Student: A phenylalanine stands out among the isoleucines and charged side chains on one face of my target, a cyclic nucleotide-binding domain-containing protein from Gammaproteobacteria.

The target sequence is: MKRITTLGRGRILIILNKVPFFKAFTSFEKEKVIDTEASFYVAQEDEYIIEQNTLDTAFFILLSGSARVTLDGIEAPLANMGPGDFFGEIAFIQNTPRTSNVIANEVCILLKVDRRLLGALNADIREKFKDQVIIKLAGMVAAKNNDLEK

The starting minibinder is: HSARSSLSREEVRVAFALLSFLGWWMREFPIPRGDRSAARGLRRLSRKFRNPEVRSKLRRLADALGSDSSDARSRARRIAAELRRYLRRFER

A model of the two together, with the target as the first chain:
């Protein structure tokens, strides 16, 4: 993946405004995220965003495009992701190797969230990132407990 | 007749991820008093689990994290350790 260094601040803000992850953030707070060494990346079609069994120190928020979750040795994707989804948080938190691949289906724009970014943010903004992670984890449990379709 | 005491692999994985996330977050970004946001999130999450031990431990953890008492953090650590030990039963 390549870091985006030429994308204008106004264009980044428009992208963040469209993404559900940032719905609870004010415009001022989104500007602070942009100004606080946020790292924006582009992934090309079929490029690995996350590679299984690698160790890294970040999770990613998908801002534009779509991606698929795969496991080595299994043909069918486990899941598909769209704008507002984030991934890699479990391996980031546990400081463990990645448990799956995340591969771009098309050109993707991503925000890389690491300890450096989180440490540089104001506490109020940082707590909103925490809230979104907890909300996602709760949603994962609810989806798994739906026995009516099985 | 103990379907309510079982846990899926995803439920176990999510519970471990939550415990690790909160432990790491509190170590990196300590707050001066009770974390009401985390407490609310944990209570909401606890209702998603059918397993009564997990629900009870998550509610107790939420109470501790939201508390202003001087022993709240040590209580939260003990409850988290209890929940980790319980979850390990299901890792296989």
């Amino acid at each position: 993946m390549k870091r985006i260094t030429t994308l204008g601040r106004g264009r980044i803000l428009i992208i963040l405004n469209k993404v559900p992850f940032f719905k609870a953030f004010t415009s001022f707070e989104k500007e602070k995220v942009i100004d606080t060494e946020a790292s924006f990346y582009v992934a090309q079609e079929d490029e690995y965003i996350i590679e299984q069994n690698t160790l890294d120190t970040a999770f990613f928020i998908l801002l534009s495009g779509s991606a698929r979750v795969t496991l080595d040795g299994i043909e069918a994707p486990l899941a598909n992701m769209g704008p507002g989804d984030f991934f890699g948080e479990i391996a980031f938190i546990q400081n463990t190797p990645r448990t799956s691949n995340v591969i771009a289906n098309e050109v993707c724009i991503l925000l890389k969230v690491d300890r450096r970014l989180l440490g540089a943010l104001n506490a109020d903004i940082r707590e909103k990132f925490k809230d979104q992670v907890i909300i996602k984890l709760a949603g994962m449990v609810a989806a798994k407990n739906n026995d009516l379709e099985k | 007749h103990s379907a309510r005491s079982s846990l899926s692999r995803e439920e176990v994985r999510v519970a471990f991820a939550l415990l690790s996330f909160l432990g790491w977050w509190m170590r990196e970004f300590p707050i001066p008093r009770g974390d009401r946001s985390a407490a609310r999130g944990l209570r909401r999450l606890s209702r998603k689990f059918r397993n009564p031990e997990v629900r009870s431990k998550l509610r107790r953890l939420a109470d501790a994290l939201g508390s202003d008492s001087s022993d709240a953090r040590s209580r939260a650590r003990r409850i988290a350790a209890e929940l980790r030990r319980y979850l390990r039963r299901f890792e296989r």

Tutor: That is target F92. Residues we number below 89 belong to the binder, and the rest to the target. Every structure and outcome here is computed, with no experimental measurement behind it. Each candidate is compared with the reference, the best design so far.

Student: Take E10D+E11D+V14H. In the binder's first helix, E10 rests on target K144, E11 hydrogen-bonds to N145, and V14 lies against L137, M140 and V141.

Tutor: It comes out behind in the prediction. The shorter aspartates lose those contacts, H14 keeps only M140, and K48 loses its backbone hydrogen bond to N145. Histidine may be too polar for this patch, though the edits share the blame.

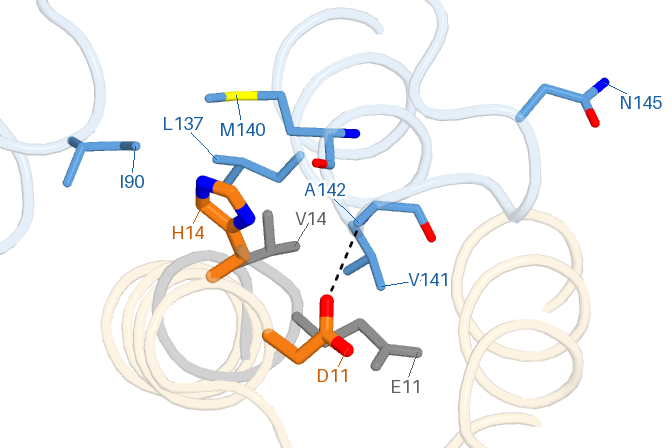
V14H and E11D are shown near target L137, M140, V141 and N145, with old side chains gray, new ones orange and target residues blue. These views use one predicted model apiece and draw its polar contacts as dashes; the description keeps to bonds found in a majority of the models.

Student: What about E11L+W24D+F49I? E11 bonds to N145, W24 covers target F92, R115 and L118, and loop residue F49 touches V141.

Tutor: Predicted binding is much weaker. L11 and I49 both meet V141, but D24 only grazes I93 and R115. Losing the broad tryptophan ring and the N145 bond could both matter.

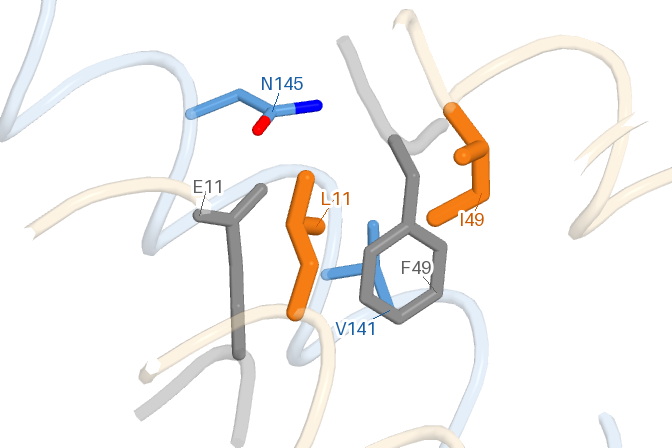
E11L and F49I are shown with target V141 and N145.

Student: And A17Y+F29R+A38D? A17 skims target I90, I93 and Q94, F29 sits in a loop against L118, G119 and R126, and A38, in the second helix, brushes K130.

Tutor: This falls far behind in the prediction, with no reliable bound structure to inspect. An arginine beside target R126 might be repelled, but that is conjecture.

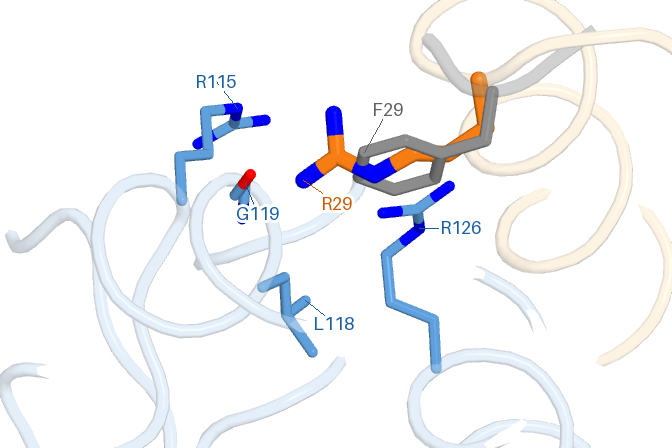
F29R is shown with target R115, L118, G119 and R126.

Student: How does F21V fare? F21, on the first helix, presses on target I93, K130 and V133.

Tutor: Predicted binding is stronger, so it becomes the reference. V21 keeps I93 and V133. S20 gains a hydrogen bond to Q94, W25 reaches F129, and W24 trades R115 for I93. A smaller side chain probably lets the helix settle more comfortably.

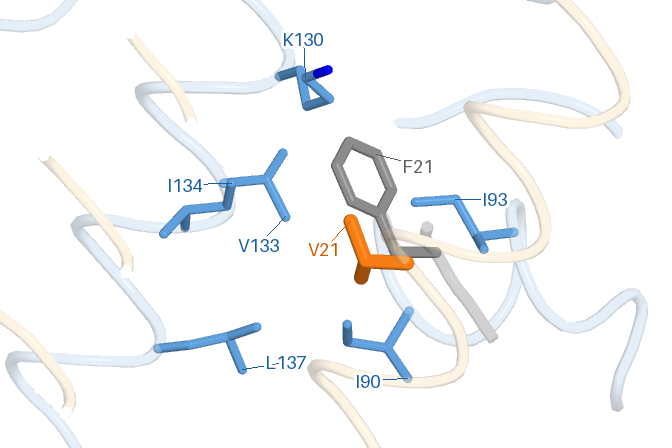
F21V is shown with target I93, K130 and V133.

Student: Now F29Y, where the phenylalanine lies on target L118, G119 and R126.

Tutor: The prediction puts it behind. Y29 keeps the same partners and W24 regains R115, so contacts don't explain the loss. The added hydroxyl may be awkward to accommodate.

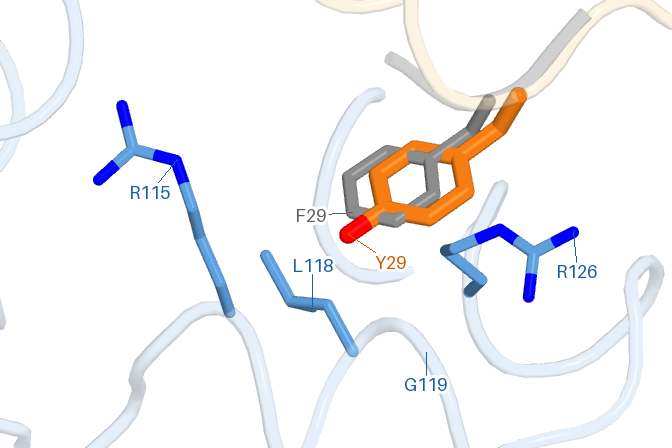
F29Y is shown with target L118, G119 and R126.

Student: What does R50G do? That loop arginine hardly reaches target N145.

Tutor: Predicted binding is about the same, and the reference stays. G50 has no lasting target contact, and W25 loses its hydrogen bond to E127. The arginine seems to contribute little.

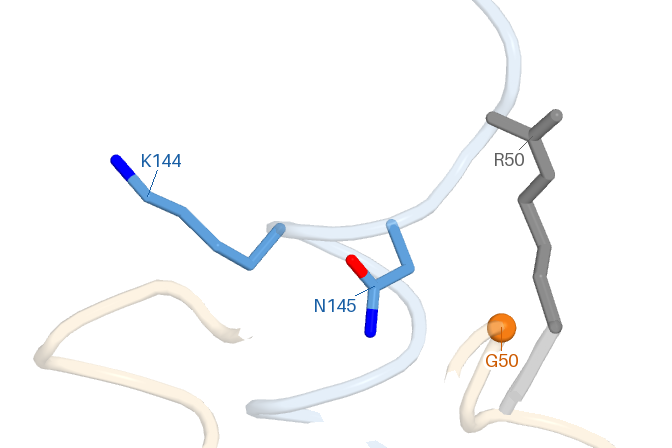
R50G is shown with target K144 and N145.

Student: Consider V21F+W24F+D35E. V21 touches target I93 and V133, and W24 touches F92, I93 and L118. Loop residue D35 forms a salt bridge with K130, near the like charges of E127 and D131.

Tutor: It comes out behind in the prediction. F21 regains K130, F24 meets F92 and R115, and E35 loses the salt bridge. The bond from S20 to Q94 also goes. This fits phenylalanine being too bulky at 21, although the other edits may contribute.

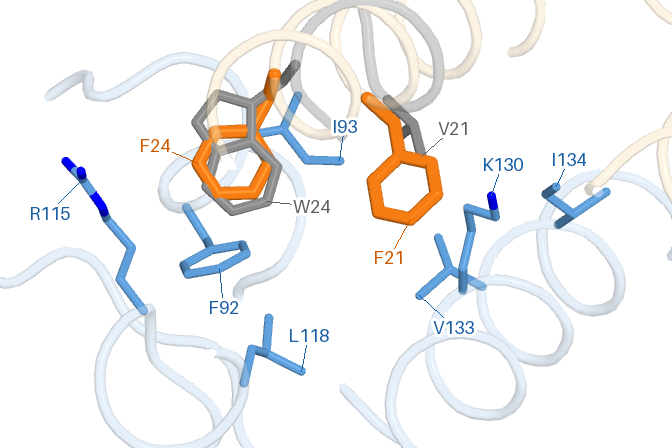
V21F and W24F are shown with target F92, I93, R115, K130 and V133.

Student: And R4Y+E28K+F29L? R4 has no regular target partner, E28 pairs with R115, and F29 covers L118, G119 and R126.

Tutor: Much weaker binding is predicted, and the binder's placement is too uncertain to read contacts. Plausibly, lysine turns the attraction to R115 into repulsion, while leucine covers less than the ring does.

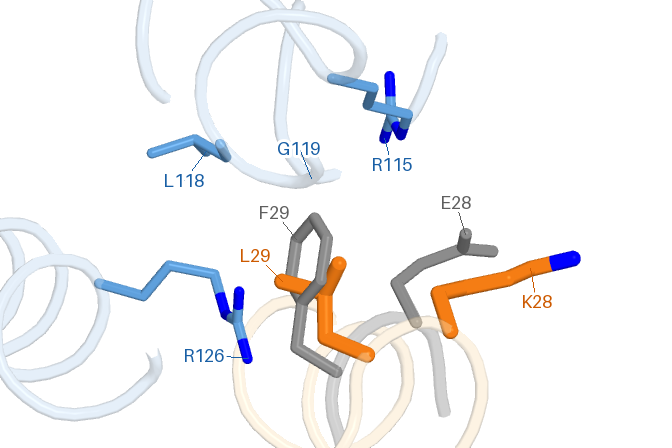
F29L and E28K are shown with target R115, L118, G119 and R126.

Student: What about A17L+V21L+G41L? A17 touches target I90, V21 touches I93 and V133, and G41, in the second helix, scarcely reaches I134.

Tutor: This comes out ahead in the prediction, and all three leucines enter the reference. L17 spans I90, Q94 and L137, L21 keeps the valine's partners, and L41 lies on D131, I134 and I135. L42 also reaches I134, and W24 hydrogen-bonds to the I93 backbone, though S20 loses Q94. The leucines likely fill space that alanine and glycine leave empty, but their separate shares are unknown.

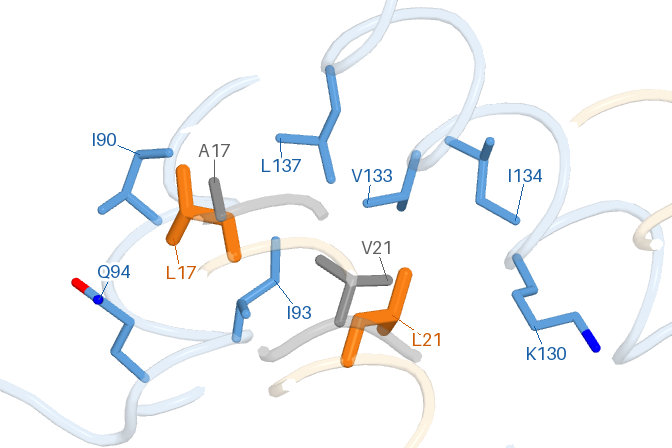
V21L and A17L are shown with target I90, I93, Q94, V133 and L137.

Student: Take E11D+L17W+L18A. E11 now only skims target V141 and N145, L17 spans I90, Q94 and L137, and L18 rests on I134.

Tutor: Predicted binding is far weaker. W17 adds M140 and a hydrogen bond to Q94, but A18 only brushes L137, and both it and L42 are off I134. The extra contacts apparently fail to make up for uncovering that isoleucine.

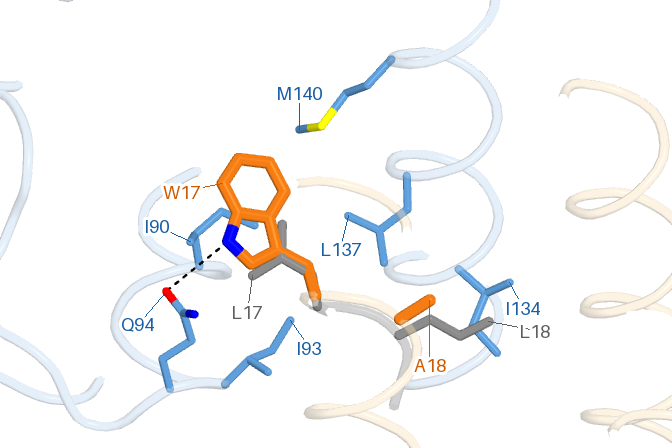
L17W and L18A are shown with target I90, Q94, I134, L137 and M140.

Student: How about R13K+L17M+D35L? R13 grazes target I90, L17 sits on I90, Q94 and L137, and D35 pairs with K130.

Tutor: It lands far behind in the prediction. K13 has no stable contact, M17 loses Q94, and L35 cannot form a salt bridge. W24's bond to I93 and L42's contact with I134 vanish too. The lost charge pair is one plausible cause among several.

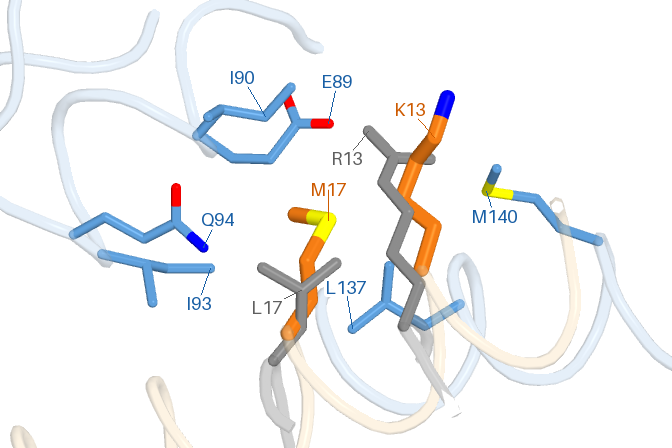
L17M and R13K are shown with target I90, Q94 and L137.

Student: And L22M alone? L22, on the first helix, makes only glancing contact with target K130.

Tutor: The prediction is for weaker binding. M22 skims K130 and I134, while L18 and L42 both lose I134. Even a marginal residue may help position its neighbours.

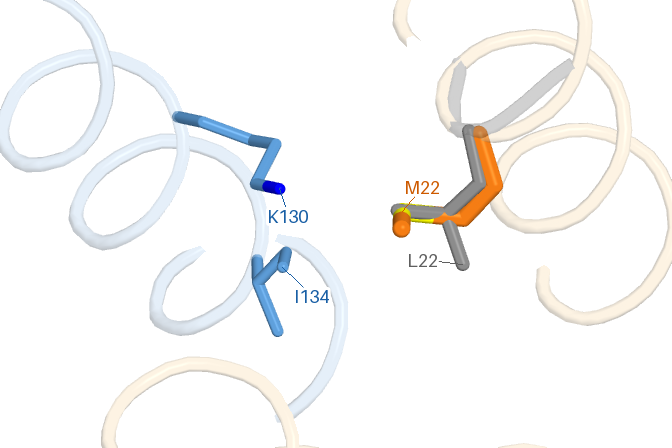
L22M is shown with target K130 and I134.

Student: Now R13W+W25Q+D35Q+R50V. R13 grazes target I90, W25 lies across L118, R126 and K130, D35 pairs with K130, and R50 has no lasting partner.

Tutor: That comes out far behind in the prediction. W13 settles on I90 and V50 brushes N145 and L148. Q25 hydrogen-bonds to K130 but gives up L118 and R126, and Q35 loses the salt bridge. A hydrogen bond is probably poor payment for a ring and a charge pair.

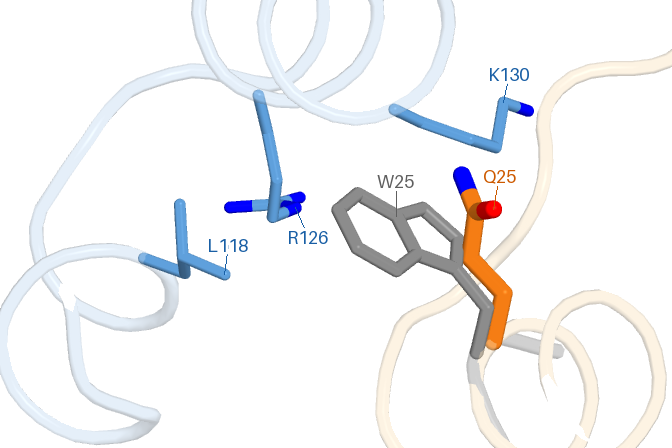
W25Q is shown with target L118, R126 and K130.

Student: What of S20A+W25F+P30M+L41K? S20 skims target I93 and P30 skims R126. W25 covers L118, R126 and K130, and L41 covers D131, I134 and I135.

Tutor: Predicted binding is much weaker. A20 changes little, M30 makes no persistent contact, and F25 loses L118. K41 gains a salt bridge to D131, but it, L18 and L42 all leave I134. I suspect that exposed hydrophobic surface, though no edit is isolated.

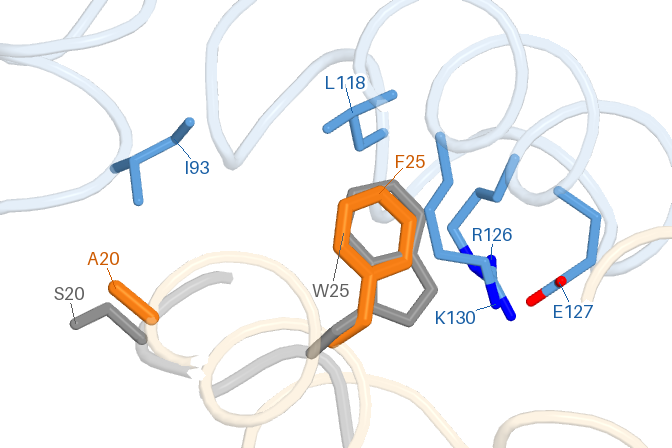
W25F and S20A are shown with target I93, L118, R126 and K130.

Student: Consider V14I+L18M+R44V+R47N. V14 meets target L137, M140 and V141, L18 meets I134, and neither arginine holds a target contact.

Tutor: It falls behind in the prediction. I14 keeps the same partners, M18 adds L137, and V44 and N47 stay clear of the target. L42 loses I134, but otherwise the contacts explain little. Valine and asparagine favor helices less than arginine does, which might matter.

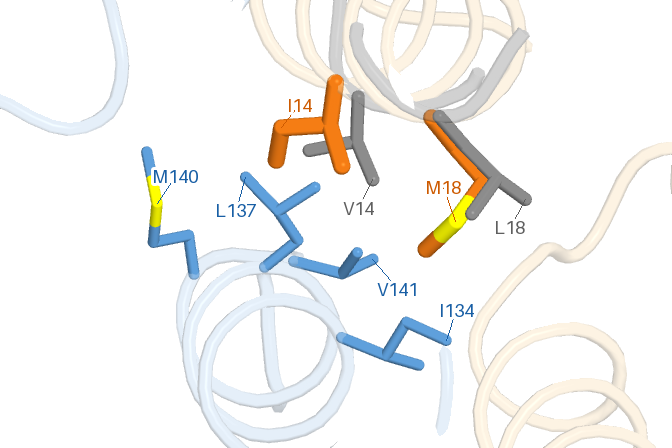
V14I and L18M are shown with target I134, L137, M140 and V141.

Student: And S8T+S20D+P32T+G66A? S8 brushes target N145, S20 brushes I93, and neither P32 in the loop nor G66 in the third helix engages the target.

Tutor: Stronger binding is predicted, and the reference takes all four edits. D20 hydrogen-bonds to Q94, while the others have no consistent target contact. That bond is the visible gain, but alanine could also steady the third helix, so the credit stays shared.

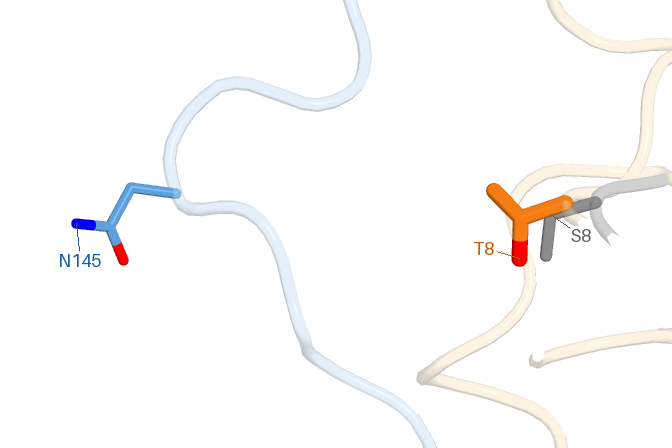
S8T is shown with target N145.

Student: What about E10L+L22Q+F29L+A38R? E10 lightly touches target M140, L22 and A38 skim the area around K130 and I134, and F29 covers L118, G119 and R126.

Tutor: The prediction puts it far behind. L10 meets M140 and K144, Q22 hydrogen-bonds to K130, and R38 pairs with E127 but sits near K130's like charge. D35 loses its bridge to K130, and L29 keeps only R126. The new contacts seem to cost better ones.

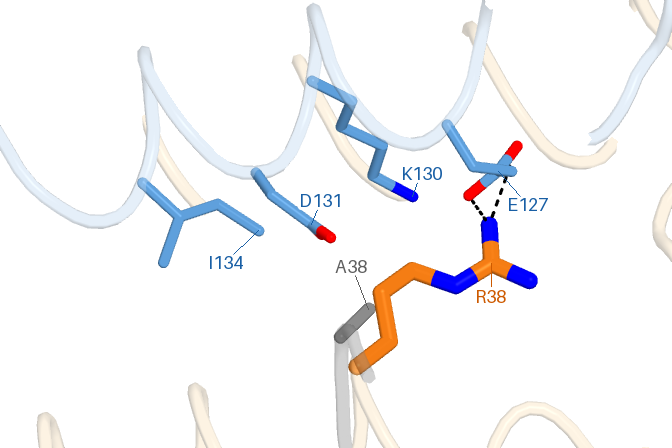
A38R is shown with target E127, K130, D131 and I134.

Student: Take R4A+E10H+W24E+W25F. R4 has no regular partner and E10 grazes target M140. W24 lies on F92 and R115 and bonds to the I93 backbone, while W25 covers L118, R126 and K130 and bonds to E127.

Tutor: It comes out level in the prediction, so the reference stays. H10 meets K144, E24 forms a salt bridge with R115, and F25 still covers L118, R126 and K130. The bridge may offset the lost ring at 24, and phenylalanine appears tolerable at 25 in this company.

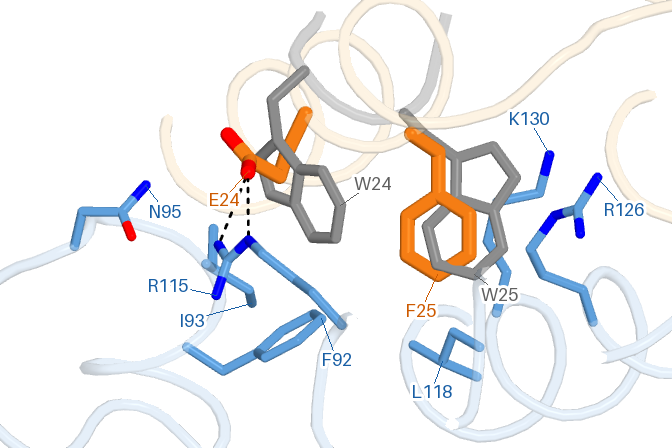
W25F and W24E are shown with target F92, I93, R115, L118, R126 and K130.

Student: Which design is best overall?

Tutor: The one carrying S8T+A17L+S20D+F21L+P32T+G41L+G66A. It is far ahead of the start in the prediction, with a confidently modelled interface.

Its sequence is: HSARSSLTREEVRVAFLLLDLLGWWMREFPITRGDRSAARLLRRLSRKFRNPEVRSKLRRLADALASDSSDARSRARRIAAELRRYLRRFER

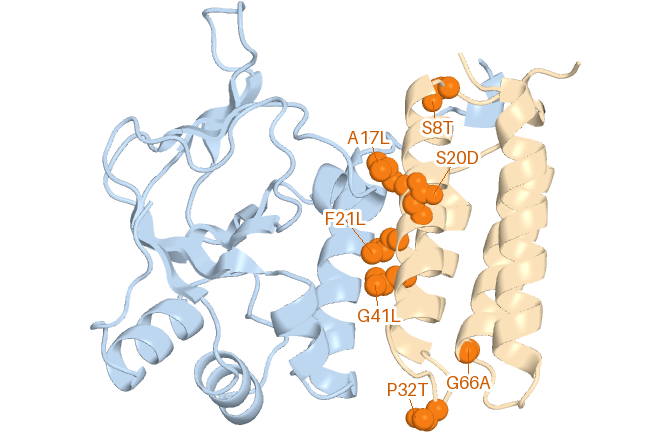
The whole final complex is shown with the target pale blue, the binder pale orange and side chains that differ from the start as orange spheres.

Student: So what does this target want from a binder?

Tutor: The predictions favor medium-sized aliphatic side chains along its hydrophobic face. That means binder V14 on target L137, M140 and V141, L17 on I90 and L137, L21 on I93 and V133, and L18, L41 and L42 around I134. Beside that face they favor rings: phenylalanine at 29 against L118, G119 and R126, tryptophan or possibly phenylalanine at 25, and tryptophan at 24 on F92, where a glutamate reaching R115 may substitute. Around the rim, the best design has acidic residues, with D20 bonded to Q94, E28 paired with R115 and D35 paired with K130.

The predictions argue against phenylalanine at 21, methionine at 22 and tyrosine at 29. Less certainly, since those edits come in groups, they argue against other replacements of F29, removing the charge pairs at 28 and 35, and gaining new contacts at the price of uncovering target I134.